Interviewer: The target is GH25086 from Drosophila: MRTTRNYCNDKKLKNLVTFPEITIGQGKLKYIIAKVFVHDESEQSKIVIRGVPRVKYHFDVYDQLQKEASAQDLCTECLGGGQMVHDNDKKYIKIYGRLQRLGKADHLETREILRANSQYAAYNIDAESIGMDI

The starting binder is an antibody Fv, numbered sequentially along each chain: VH: EVQLVESGGGLVQPGGSLRLSCAASGFTFEDRFMSWVRQAPGKGLEWVANILKDGSVKYYLDSLKGRFTISRDNAKNSLYLQMNSLRAEDTAVYYCARLDTKLLLSFDPWGQGTLVTVSS VL: DIQMTQSPSSLSASVGDRVTITCRASQGINNDLAWYQQKPGKAPKLLLYAASSLHSGVPSRFSGSGSGTDFTLTISSLQPEDFATYYCQQSNRIPYTFGQGTKVEIK

Computed backbone of the complex, before any changes:
Amino acid sequence: MRTTRNYCNDKKLKNLVTFPEITIGQGKLKYIIAKVFVHDESEQSKIVIRGVPRVKYHFDVYDQLQKEASAQDLCTECLGGGQMVHDNDKKYIKIYGRLQRLGKADHLETREILRANSQYAAYNIDAESIGMDI
Amino acid sequence: EVQLVESGGGLVQPGGSLRLSCAASGFTFEDRFMSWVRQAPGKGLEWVANILKDGSVKYYLDSLKGRFTISRDNAKNSLYLQMNSLRAEDTAVYYCARLDTKLLLSFDPWGQGTLVTVSS
Amino acid sequence: DIQMTQSPSSLSASVGDRVTITCRASQGINNDLAWYQQKPGKAPKLLLYAASSLHSGVPSRFSGSGSGTDFTLTISSLQPEDFATYYCQQSNRIPYTFGQGTKVEIK
């Protein structure tokens, strides 16, 4: 009986697996990088990126993610953020700006996550990495 | 002292499987990206795969996708490479390496490597 | 894929010589370039990152220059321990790629 998974945990795990990894708008964005996870399962997590145009604060981006995750019975932890330019016509992304008090995430980590995704694998992605936010 | 120690190499027939392990020590493993890089005997270096901090973000040299699976167990400070459907051209020394964002995604340090030989 | 071409493939030099190795990328990689040294039977060792930044513990006789597509590793005065194979590596695009190597041999 212990070897069969709890049916409620199987549903939460399915929600995590299907949870969108990357959702970023076009143009100049505020972006965050965050961990999404099943609350009582420390190894059941996913790193996600959200970028939203025309919002006042980075917290607004994280708040939208928290609502999205909560609707799927998932928890979040913000890892950091910054600014992003997303130009789909040029296949170009720029990641820059000062990290907010949202976490310690490195823009190079965001770049590698984007490059691992098939949608952005062919993009030219510039990331400000060393010395910009410390 | 930062150390990476690979194991699991050996002789295997074509079509066979092997699982490589890499034991990490001397740094906070869960905070770092990890990689496998290989080198055929007498040849140059070839990148195999990366895995990011939480293990859910991973990517491979395209020709190896579907045959090789990179994984990590952060509780055990361990990195793995599952290699299936092995071919003669997979014969190489396989290195475990830390991929460092502070060094603009350079590999530092490397393990000493484990030899995989795929031969009839 | 970004092809990394090193020149020369091998060279012979004497202790004290100035050695220059070039690495050319098939397209622009900004400064996302590293240099490694590998001795026979040993793992590669990072020498330089970001094209020109000297890694901790690497002797100052090693230097790097370049950006974009053309990069150079220079050893200002070759020492006996510098006889090895040298590789460049780019991290600007997936897949990460290495040059074919440059073997530096004793003359």
């Amino acid at each position: 009986m212990r070897t069969t998974r709890n049916y409620c945990n199987d549903k939460k795990l399915k929600n995590l697996v299907t949870f969108p990894e990357i959702t970023i708008g076009q143009g100049k964005l505020k972006y965050i990088i965050a961990k999404v996870f099943v609350h009582d399962e420390s190894e059941q997590s996913k790193i996600v990126i959200r970028g939203v145009p025309r919002v006042k604060y980075h917290f607004d981006v994280y708040d939208q993610l928290q609502k999205e995750a909560s609707a799927q019975d998932l928890c979040t932890e913000c890892l950091g953020g910054g600014q992003m330019v997303h130009d789909n016509d040029k296949k170009y992304i720029k990641i820059y700006g000062r990290l907010q008090r949202l976490g310690k995430a490195d823009h190079l980590e965001t770049r590698e996550i984007l490059r691992a995704n098939s949608q952005y694998a062919a993009y030219n992605i510039d990331a400000e990495s060393i010395g910009m936010d410390i | 002292e930062v150390q990476l120690v690979e194991s699991g190499g050996g002789l295997v027939q074509p079509g066979g499987s092997l699982r490589l392990s890499c034991a990490a020590s001397g740094f906070t493993f869960e905070d770092r990206f990890m990689s496998w890089v290989r080198q055929a005997p007498g040849k140059g270096l070839e990148w195999v795969a990366n895995i990011l901090k939480d293990g859910s973000v991973k990517y491979y040299l395209d020709s190896l996708k579907g045959r090789f699976t990179i994984s990590r167990d952060n509780a055990k400070n361990s990195l793995y490479l599952q290699m299936n459907s092995l071919r003669a051209e997979d014969t190489a020394v396989y290195y475990c390496a830390r991929l460092d964002t502070k060094l603009l995604l350079s590999f530092d340090p490397w393990g000493q490597g484990t030899l995989v030989t795929v031969s009839s | 894929d970004i092809q990394m071409t090193q020149s020369p493939s091998s060279l012979s030099a004497s202790v004290g010589d100035r050695v220059t190795i070039t690495c050319r990328a098939s397209q622009g990689i900004n400064n996302d370039l590293a240099w490694y040294q590998q001795k026979p039977g040993k793992a590669p060792k990072l020498l330089l990152y970001a094209a020109s930044s000297l890694h901790s513990g690497v002797p100052s006789r090693f230097s790097g220059s370049g950006s974009g597509t053309d990069f150079t590793l220079t050893i200002s005065s070759l020492q006996p321990e510098d006889f090895a194979t040298y590789y460049c590596q780019q991290s600007n695009r997936i897949p990460y790629t290495f040059g074919q190597g440059t073997k530096v041999e004793i003359k």

Where do they meet?

Designer: Mainly along a target helix bearing charged Glu109, Arg111, Glu112 and Arg115 beside nonpolar Leu108, Ile113 and Ala116. The heavy-chain loops cover the glutamates and nonpolar residues, while the light-chain loops meet the arginines. All structures and binding outcomes here are computed predictions, not measurements.

Interviewer: The first round is heavy-chain Val57→Tyr, in CDR-H2, where valine rests against target Ile113. What happens?

Designer: Computed binding goes down. The variant has no reliable pose, so its contacts cannot tell us why.

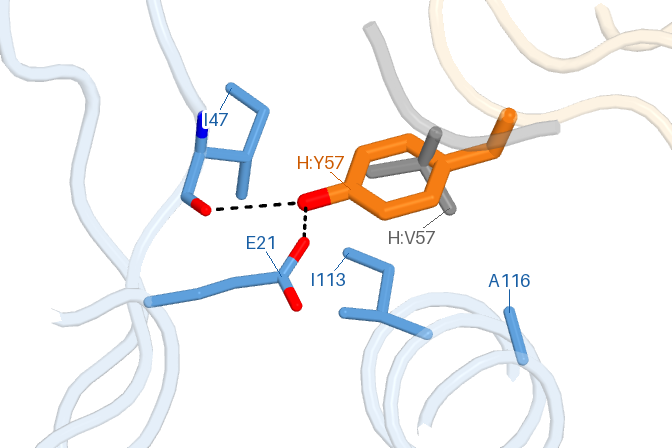
Heavy-chain Val57→Tyr near target Ile47 and Ile113, with the old side chain gray, the new one orange and target residues blue. These views use one predicted model apiece and draw its polar contacts as dashes; a bond that most other predictions lack is treated as absent in the text.

Interviewer: What if that mutation comes with light-chain Asp32→Ala? This CDR-L1 aspartate forms a salt bridge with target Arg111.

Designer: The pair comes out behind the starting design in the prediction, again without a dependable pose.

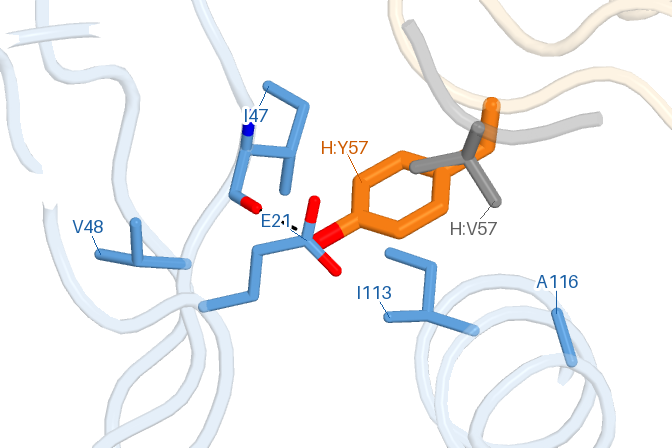
Heavy-chain Val57→Tyr with target Glu21, Ile47, Val48, Ile113 and Ala116.

Interviewer: Next are heavy-chain Leu105→Val and light-chain Asn30→Phe. The CDR-H3 leucine lies against target Glu112, and the CDR-L1 asparagine grazes target Asp126.

Designer: Predicted affinity is lower than at the start. The binder's placement is uncertain, and the two effects cannot be separated.

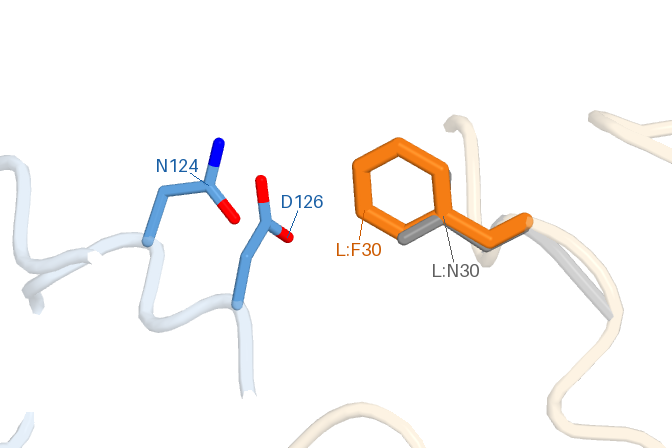
Light-chain Asn30→Phe, overlaid on the earlier pose, near target Asn124 and Asp126.

Interviewer: And heavy-chain Leu105→Trp alone, at that same contact with target Glu112?

Designer: It is predicted to destabilize the complex, so the starting design remains the current lead. No clear pose emerges. Leucine may suit the space better than shorter valine or bulkier tryptophan, though valine appears only in a pair.

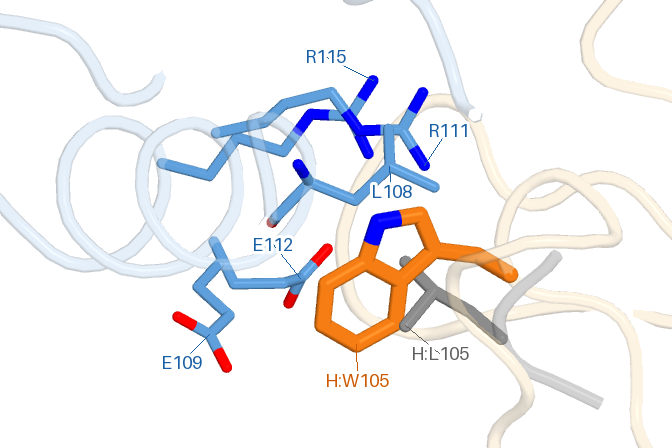
Heavy-chain Leu105→Trp among target Leu108, Glu109, Arg111, Glu112 and Arg115.

Interviewer: In CDR-L3, we have light-chain Ser91→Val and Asn92→Lys. Both original residues make backbone hydrogen bonds to target Arg115, and the serine also to target Arg111.

Designer: Computed binding goes up, and this becomes the current lead. Both positions keep their bonds to target Arg115. The valine lacks the bond to target Arg111, while the lysine adds one to the backbone of target Tyr123.

The pose also shifts: heavy-chain Lys53 trades its salt bridge from target Glu109 to Asp106, and heavy-chain Tyr59 loses a hydrogen bond to target Glu112. The new lysine's reach may help, but this round cannot divide the credit.

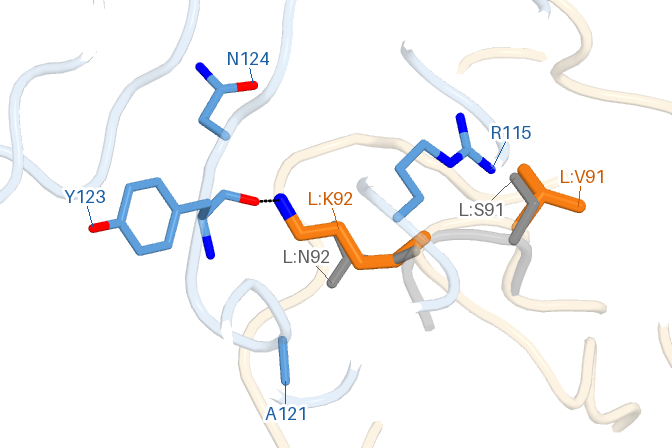
Light-chain Ser91→Val and Asn92→Lys near target Arg115 and Tyr123, with the old binder overlaid on the new pose.

Interviewer: Then comes light-chain Lys92→Ser, replacing the residue bonded to target Arg115 and Tyr123.

Designer: Predicted affinity is far lower, with no trustworthy pose. Light-chain Val91 is still present, so the lysine itself matters here. Serine is probably too short to reach the same partners, and it has no charge.

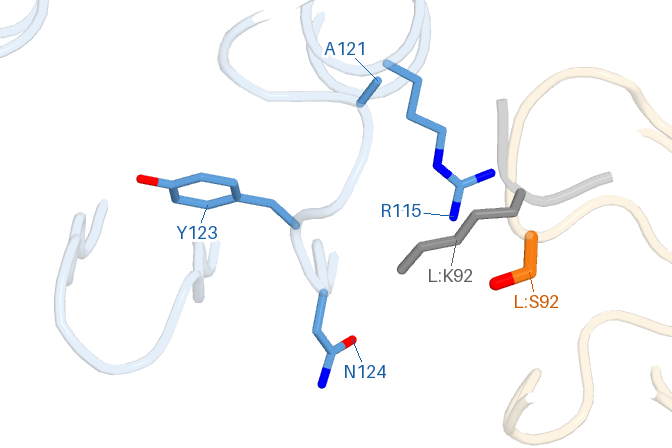
Light-chain Lys92→Ser beside target Arg115, Ala121, Tyr123 and Asn124.

Interviewer: What does heavy-chain Val57→Tyr do in the current lead, where valine touches target Ile47 and Ile113?

Designer: It comes out ahead in the prediction and is carried forward. Tyrosine keeps those contacts, extends to target Glu21 and Ala116, and hydrogen-bonds to the backbone of target Ile47. The pose shifts, restoring the heavy-chain Lys53 bridge to target Glu109 and the heavy-chain Tyr59 bond to target Glu112.

The ring plausibly covers more nonpolar surface while its hydroxyl finds a polar partner. Since the same mutation loses in the starting design, its benefit appears to depend on the light-chain mutations at 91 and 92.

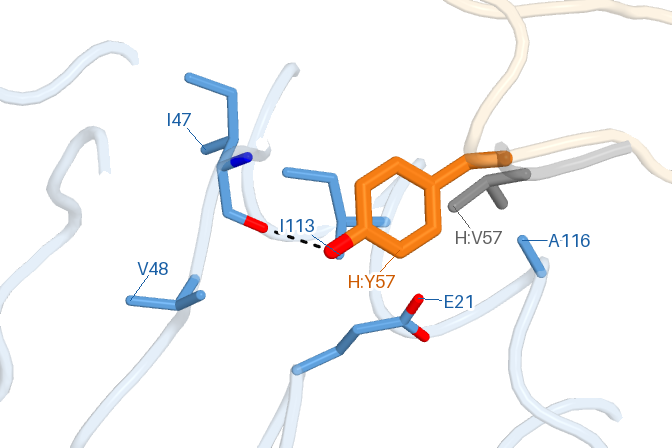
Heavy-chain Val57→Tyr near target Glu21, Ile47, Ile113 and Ala116, with the old binder overlaid on the new pose.

Interviewer: Now light-chain Asp32→Ala comes alone. The aspartate still pairs with target Arg111.

Designer: Computed binding goes up sharply, and the mutation joins the current lead. Alanine only brushes target Ile134, but heavy-chain Leu104 now settles against that residue, and heavy-chain Lys53 against target Glu109. Light-chain Tyr96 loses a hydrogen bond to target Arg115, and light-chain Lys92 approaches the similarly charged target Arg111.

Those contacts only partly explain so large a gain. Perhaps stripping water from the aspartate costs more than its salt bridge repays, and a small neutral residue lets neighbors fit closer. The second round suggests that this is not enough in every background.

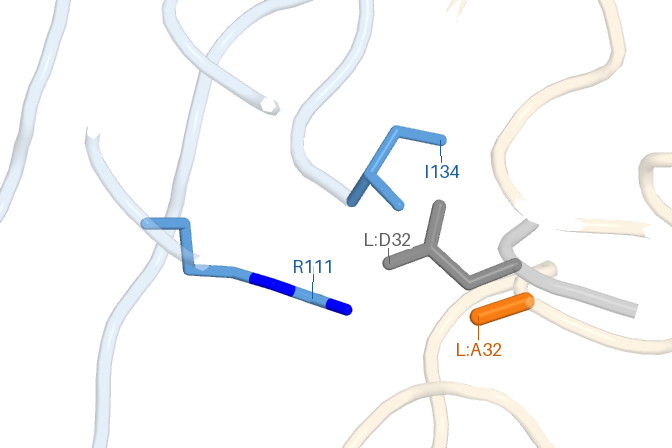
Light-chain Asp32→Ala with target Arg111 and Ile134.

Interviewer: What about heavy-chain Leu104→Ile, at that CDR-H3 contact with target Ile134?

Designer: Predicted affinity is lower. Isoleucine finds no lasting contact, the pose shifts, and heavy-chain Tyr57 loses its contact with target Glu21 and its bond to target Ile47. The two side chains are equal in size, so branching nearer the backbone probably spoils the fit.

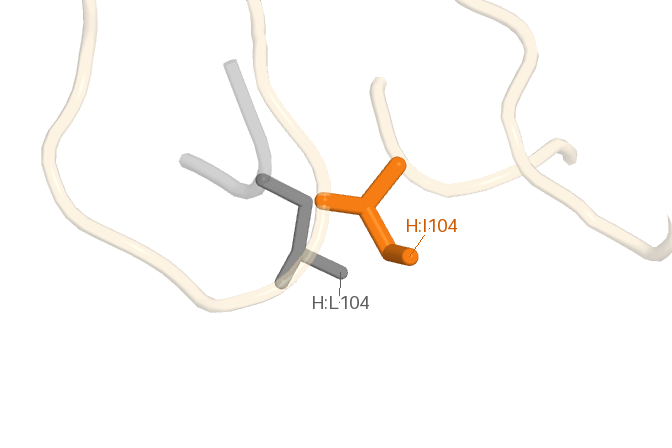
Heavy-chain Leu104→Ile, with the old binder overlaid on the new pose and no target residue near enough to draw.

Interviewer: Next are heavy-chain Phe33→Lys and Thr101→Arg. The CDR-H1 phenylalanine lies across target Glu109 and Glu112. The CDR-H3 threonine hydrogen-bonds to target Asp106 and touches target Leu108 and Glu109.

Designer: Together they are predicted to destabilize the complex greatly, and the pose is unresolved. Positive charges might seem suited to this acidic patch, but long, flexible side chains may not replace a ring's packing or threonine's compact hydrogen bond. Either mutation could be responsible.

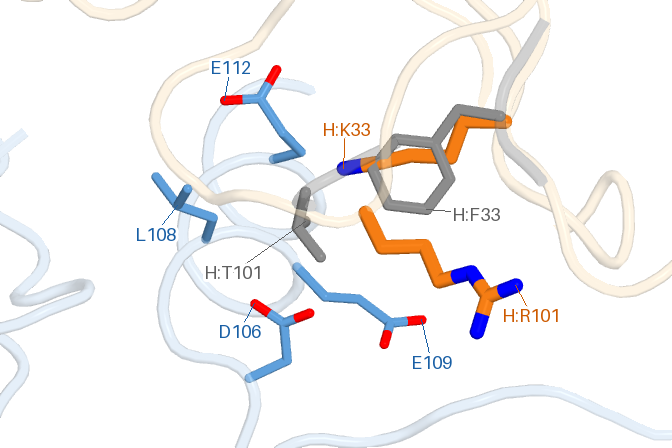
Heavy-chain Phe33→Lys and Thr101→Arg, overlaid on the earlier pose, near target Asp106, Leu108, Glu109 and Glu112.

Interviewer: How about heavy-chain Leu52→Glu with Tyr59→Asn, in CDR-H2? Leucine contacts target Glu112 and Ile113. Tyrosine bonds to target Glu112 and leans on target Arg115 and Ala116.

Designer: That variant comes out far behind in the prediction. The new glutamate sits near target Glu109, while asparagine touches target Ala116 and bonds to its backbone, leaving target Glu112. Charge repulsion and the missing tyrosine contacts could both contribute.

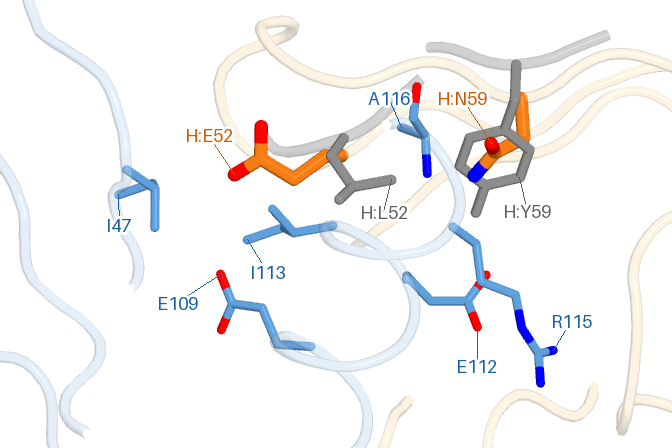
Heavy-chain Leu52→Glu and Tyr59→Asn near target Glu109, Glu112, Ile113 and Ala116.

Interviewer: Take light-chain Asn31→Phe with Ala32→Trp. Asparagine rests on target Met132, and alanine just reaches target Ile134.

Designer: Computed binding goes down steeply, with no convincing pose. Two large rings may crowd this part of CDR-L1, although neither is tested separately.

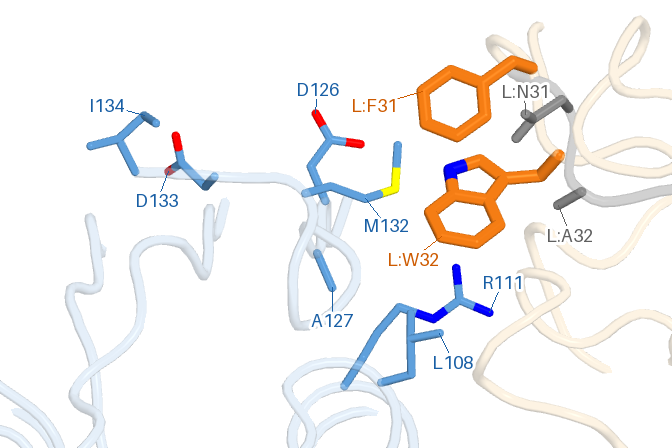
Light-chain Asn31→Phe and Ala32→Trp near target Arg111, Met132 and Ile134.

Interviewer: And heavy-chain Tyr57→Arg? Tyrosine spans target Glu21, Ile47, Ile113 and Ala116.

Designer: Predicted affinity is much lower. There is no reliable pose to inspect, but this largely nonpolar patch probably accepts valine or tyrosine more readily than a charged group, even with target Glu21 nearby.

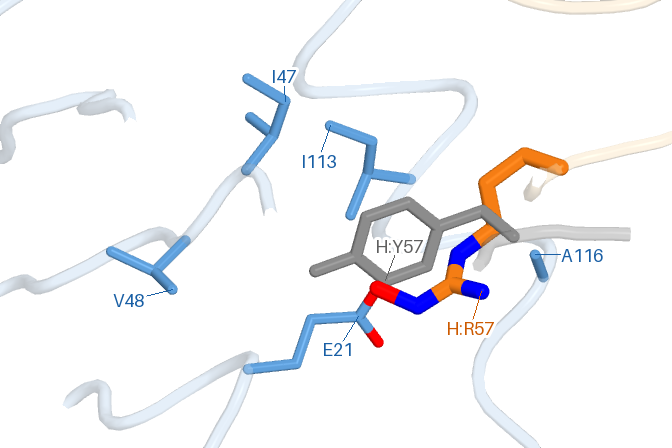
Heavy-chain Tyr57→Arg with target Glu21, Ile47, Ile113 and Ala116.

Interviewer: Light-chain Arg93→Lys changes a CDR-L3 residue that hydrogen-bonds to the backbone of target Ala122. What follows?

Designer: Computed binding is essentially unchanged, and the current lead keeps arginine. Lysine only skims target Arg115, Ala121, Ala122 and Tyr123, suggesting that the hydrogen bond contributes little.

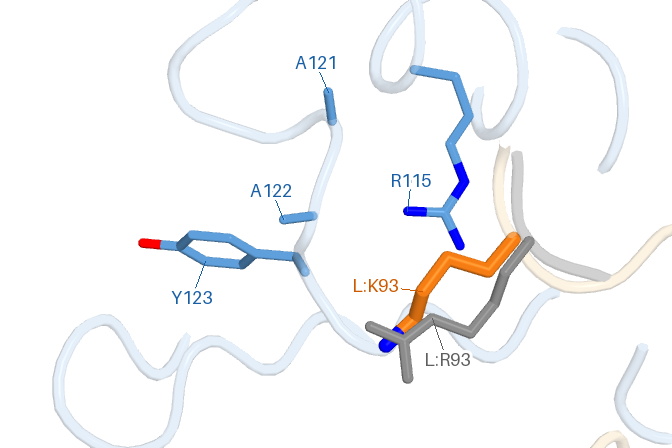
Light-chain Arg93→Lys beside target Arg115, Ala121, Ala122 and Tyr123.

Interviewer: What about light-chain Lys92→Asn, restoring the original residue? Lysine now sits near target Arg111, forms a salt bridge with target Asp126 and rests against target Ile134. It also bonds to the backbones of target Ile125 and Ile134, and through its own backbone to target Arg115.

Designer: The reversal is predicted to destabilize the complex severely. Asparagine retains only the bond to target Arg115. Farther away, heavy-chain Phe33 leaves target Glu112 and heavy-chain Leu52 leaves target Ile113. As the serine variant also suggests, lysine's length and charge seem important, here outweighing any repulsion from target Arg111.

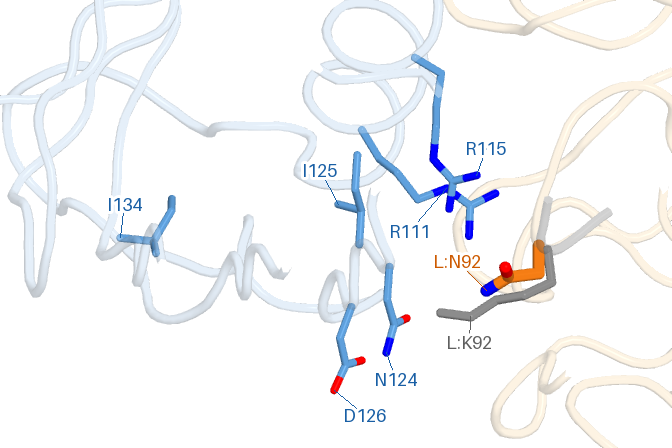
Light-chain Lys92→Asn among target Arg111, Arg115, Ile125, Asp126 and Ile134.

Interviewer: And heavy-chain Phe33→Thr, where the ring covers target Glu109 and Glu112?

Designer: It comes out far behind in the prediction, without a settled pose. Threonine probably cannot cover the glutamates' carbon chains as a broad ring does. Losing that ring could also explain the earlier variant with lysine here.

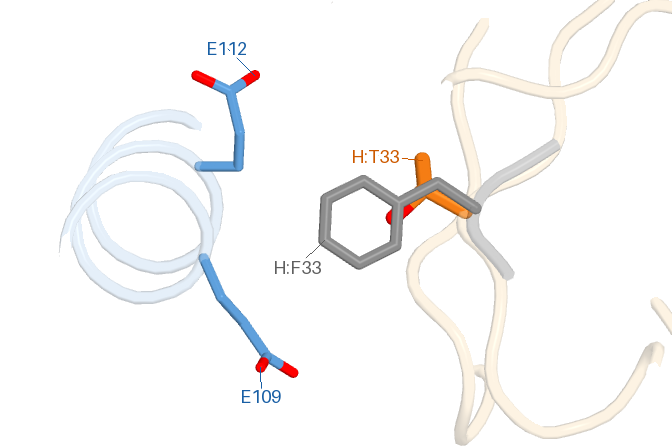
Heavy-chain Phe33→Thr, overlaid on the earlier pose, beside target Glu109 and Glu112.

Interviewer: Which design is best overall?

Designer: The one carrying heavy-chain Val57→Tyr and light-chain Asp32→Ala, Ser91→Val and Asn92→Lys. Its predicted affinity is far higher than the starting design's, and its interface is modelled with confidence.

Its sequence is: VH: EVQLVESGGGLVQPGGSLRLSCAASGFTFEDRFMSWVRQAPGKGLEWVANILKDGSYKYYLDSLKGRFTISRDNAKNSLYLQMNSLRAEDTAVYYCARLDTKLLLSFDPWGQGTLVTVSS VL: DIQMTQSPSSLSASVGDRVTITCRASQGINNALAWYQQKPGKAPKLLLYAASSLHSGVPSRFSGSGSGTDFTLTISSLQPEDFATYYCQQVKRIPYTFGQGTKVEIK

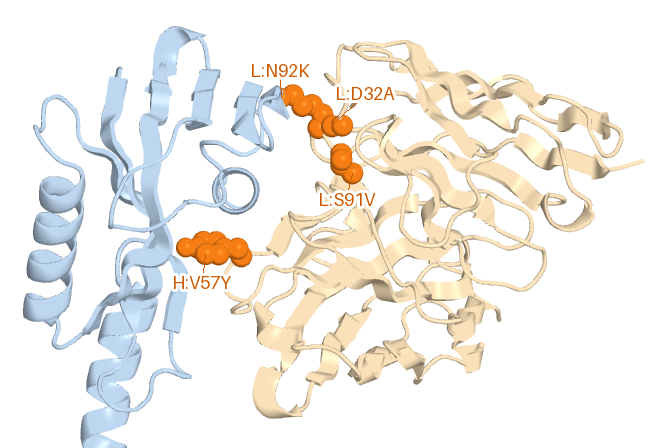
The whole final complex, with the target pale blue, the binder pale orange and side chains that differ from the start as orange spheres.

Interviewer: So what does this target want from a binder?

Designer: On the light chain, the predictions favor a long, positive lysine at 92, reaching target Asp126 and nearby backbone, together with a small, neutral alanine at 32. Position 93 accepts arginine or lysine, and the contribution of valine at 91 remains unseparated.

On the heavy chain, they favor an aromatic ring at 33 over the target's glutamates, and tyrosine at 57 against target Ile47 and Ile113 once the CDR-L3 mutations are present. Leucine is preferred at 104 and 105. Keeping heavy-chain Leu52, Tyr59 and Thr101 also looks sensible, though that evidence comes from paired mutations.

The predictions argue against shortening light-chain Lys92, putting bulky rings at both light-chain 31 and 32, or placing an acid near target Glu109. They also discourage trading the heavy-chain rings for positive charges simply because the target has acidic residues nearby.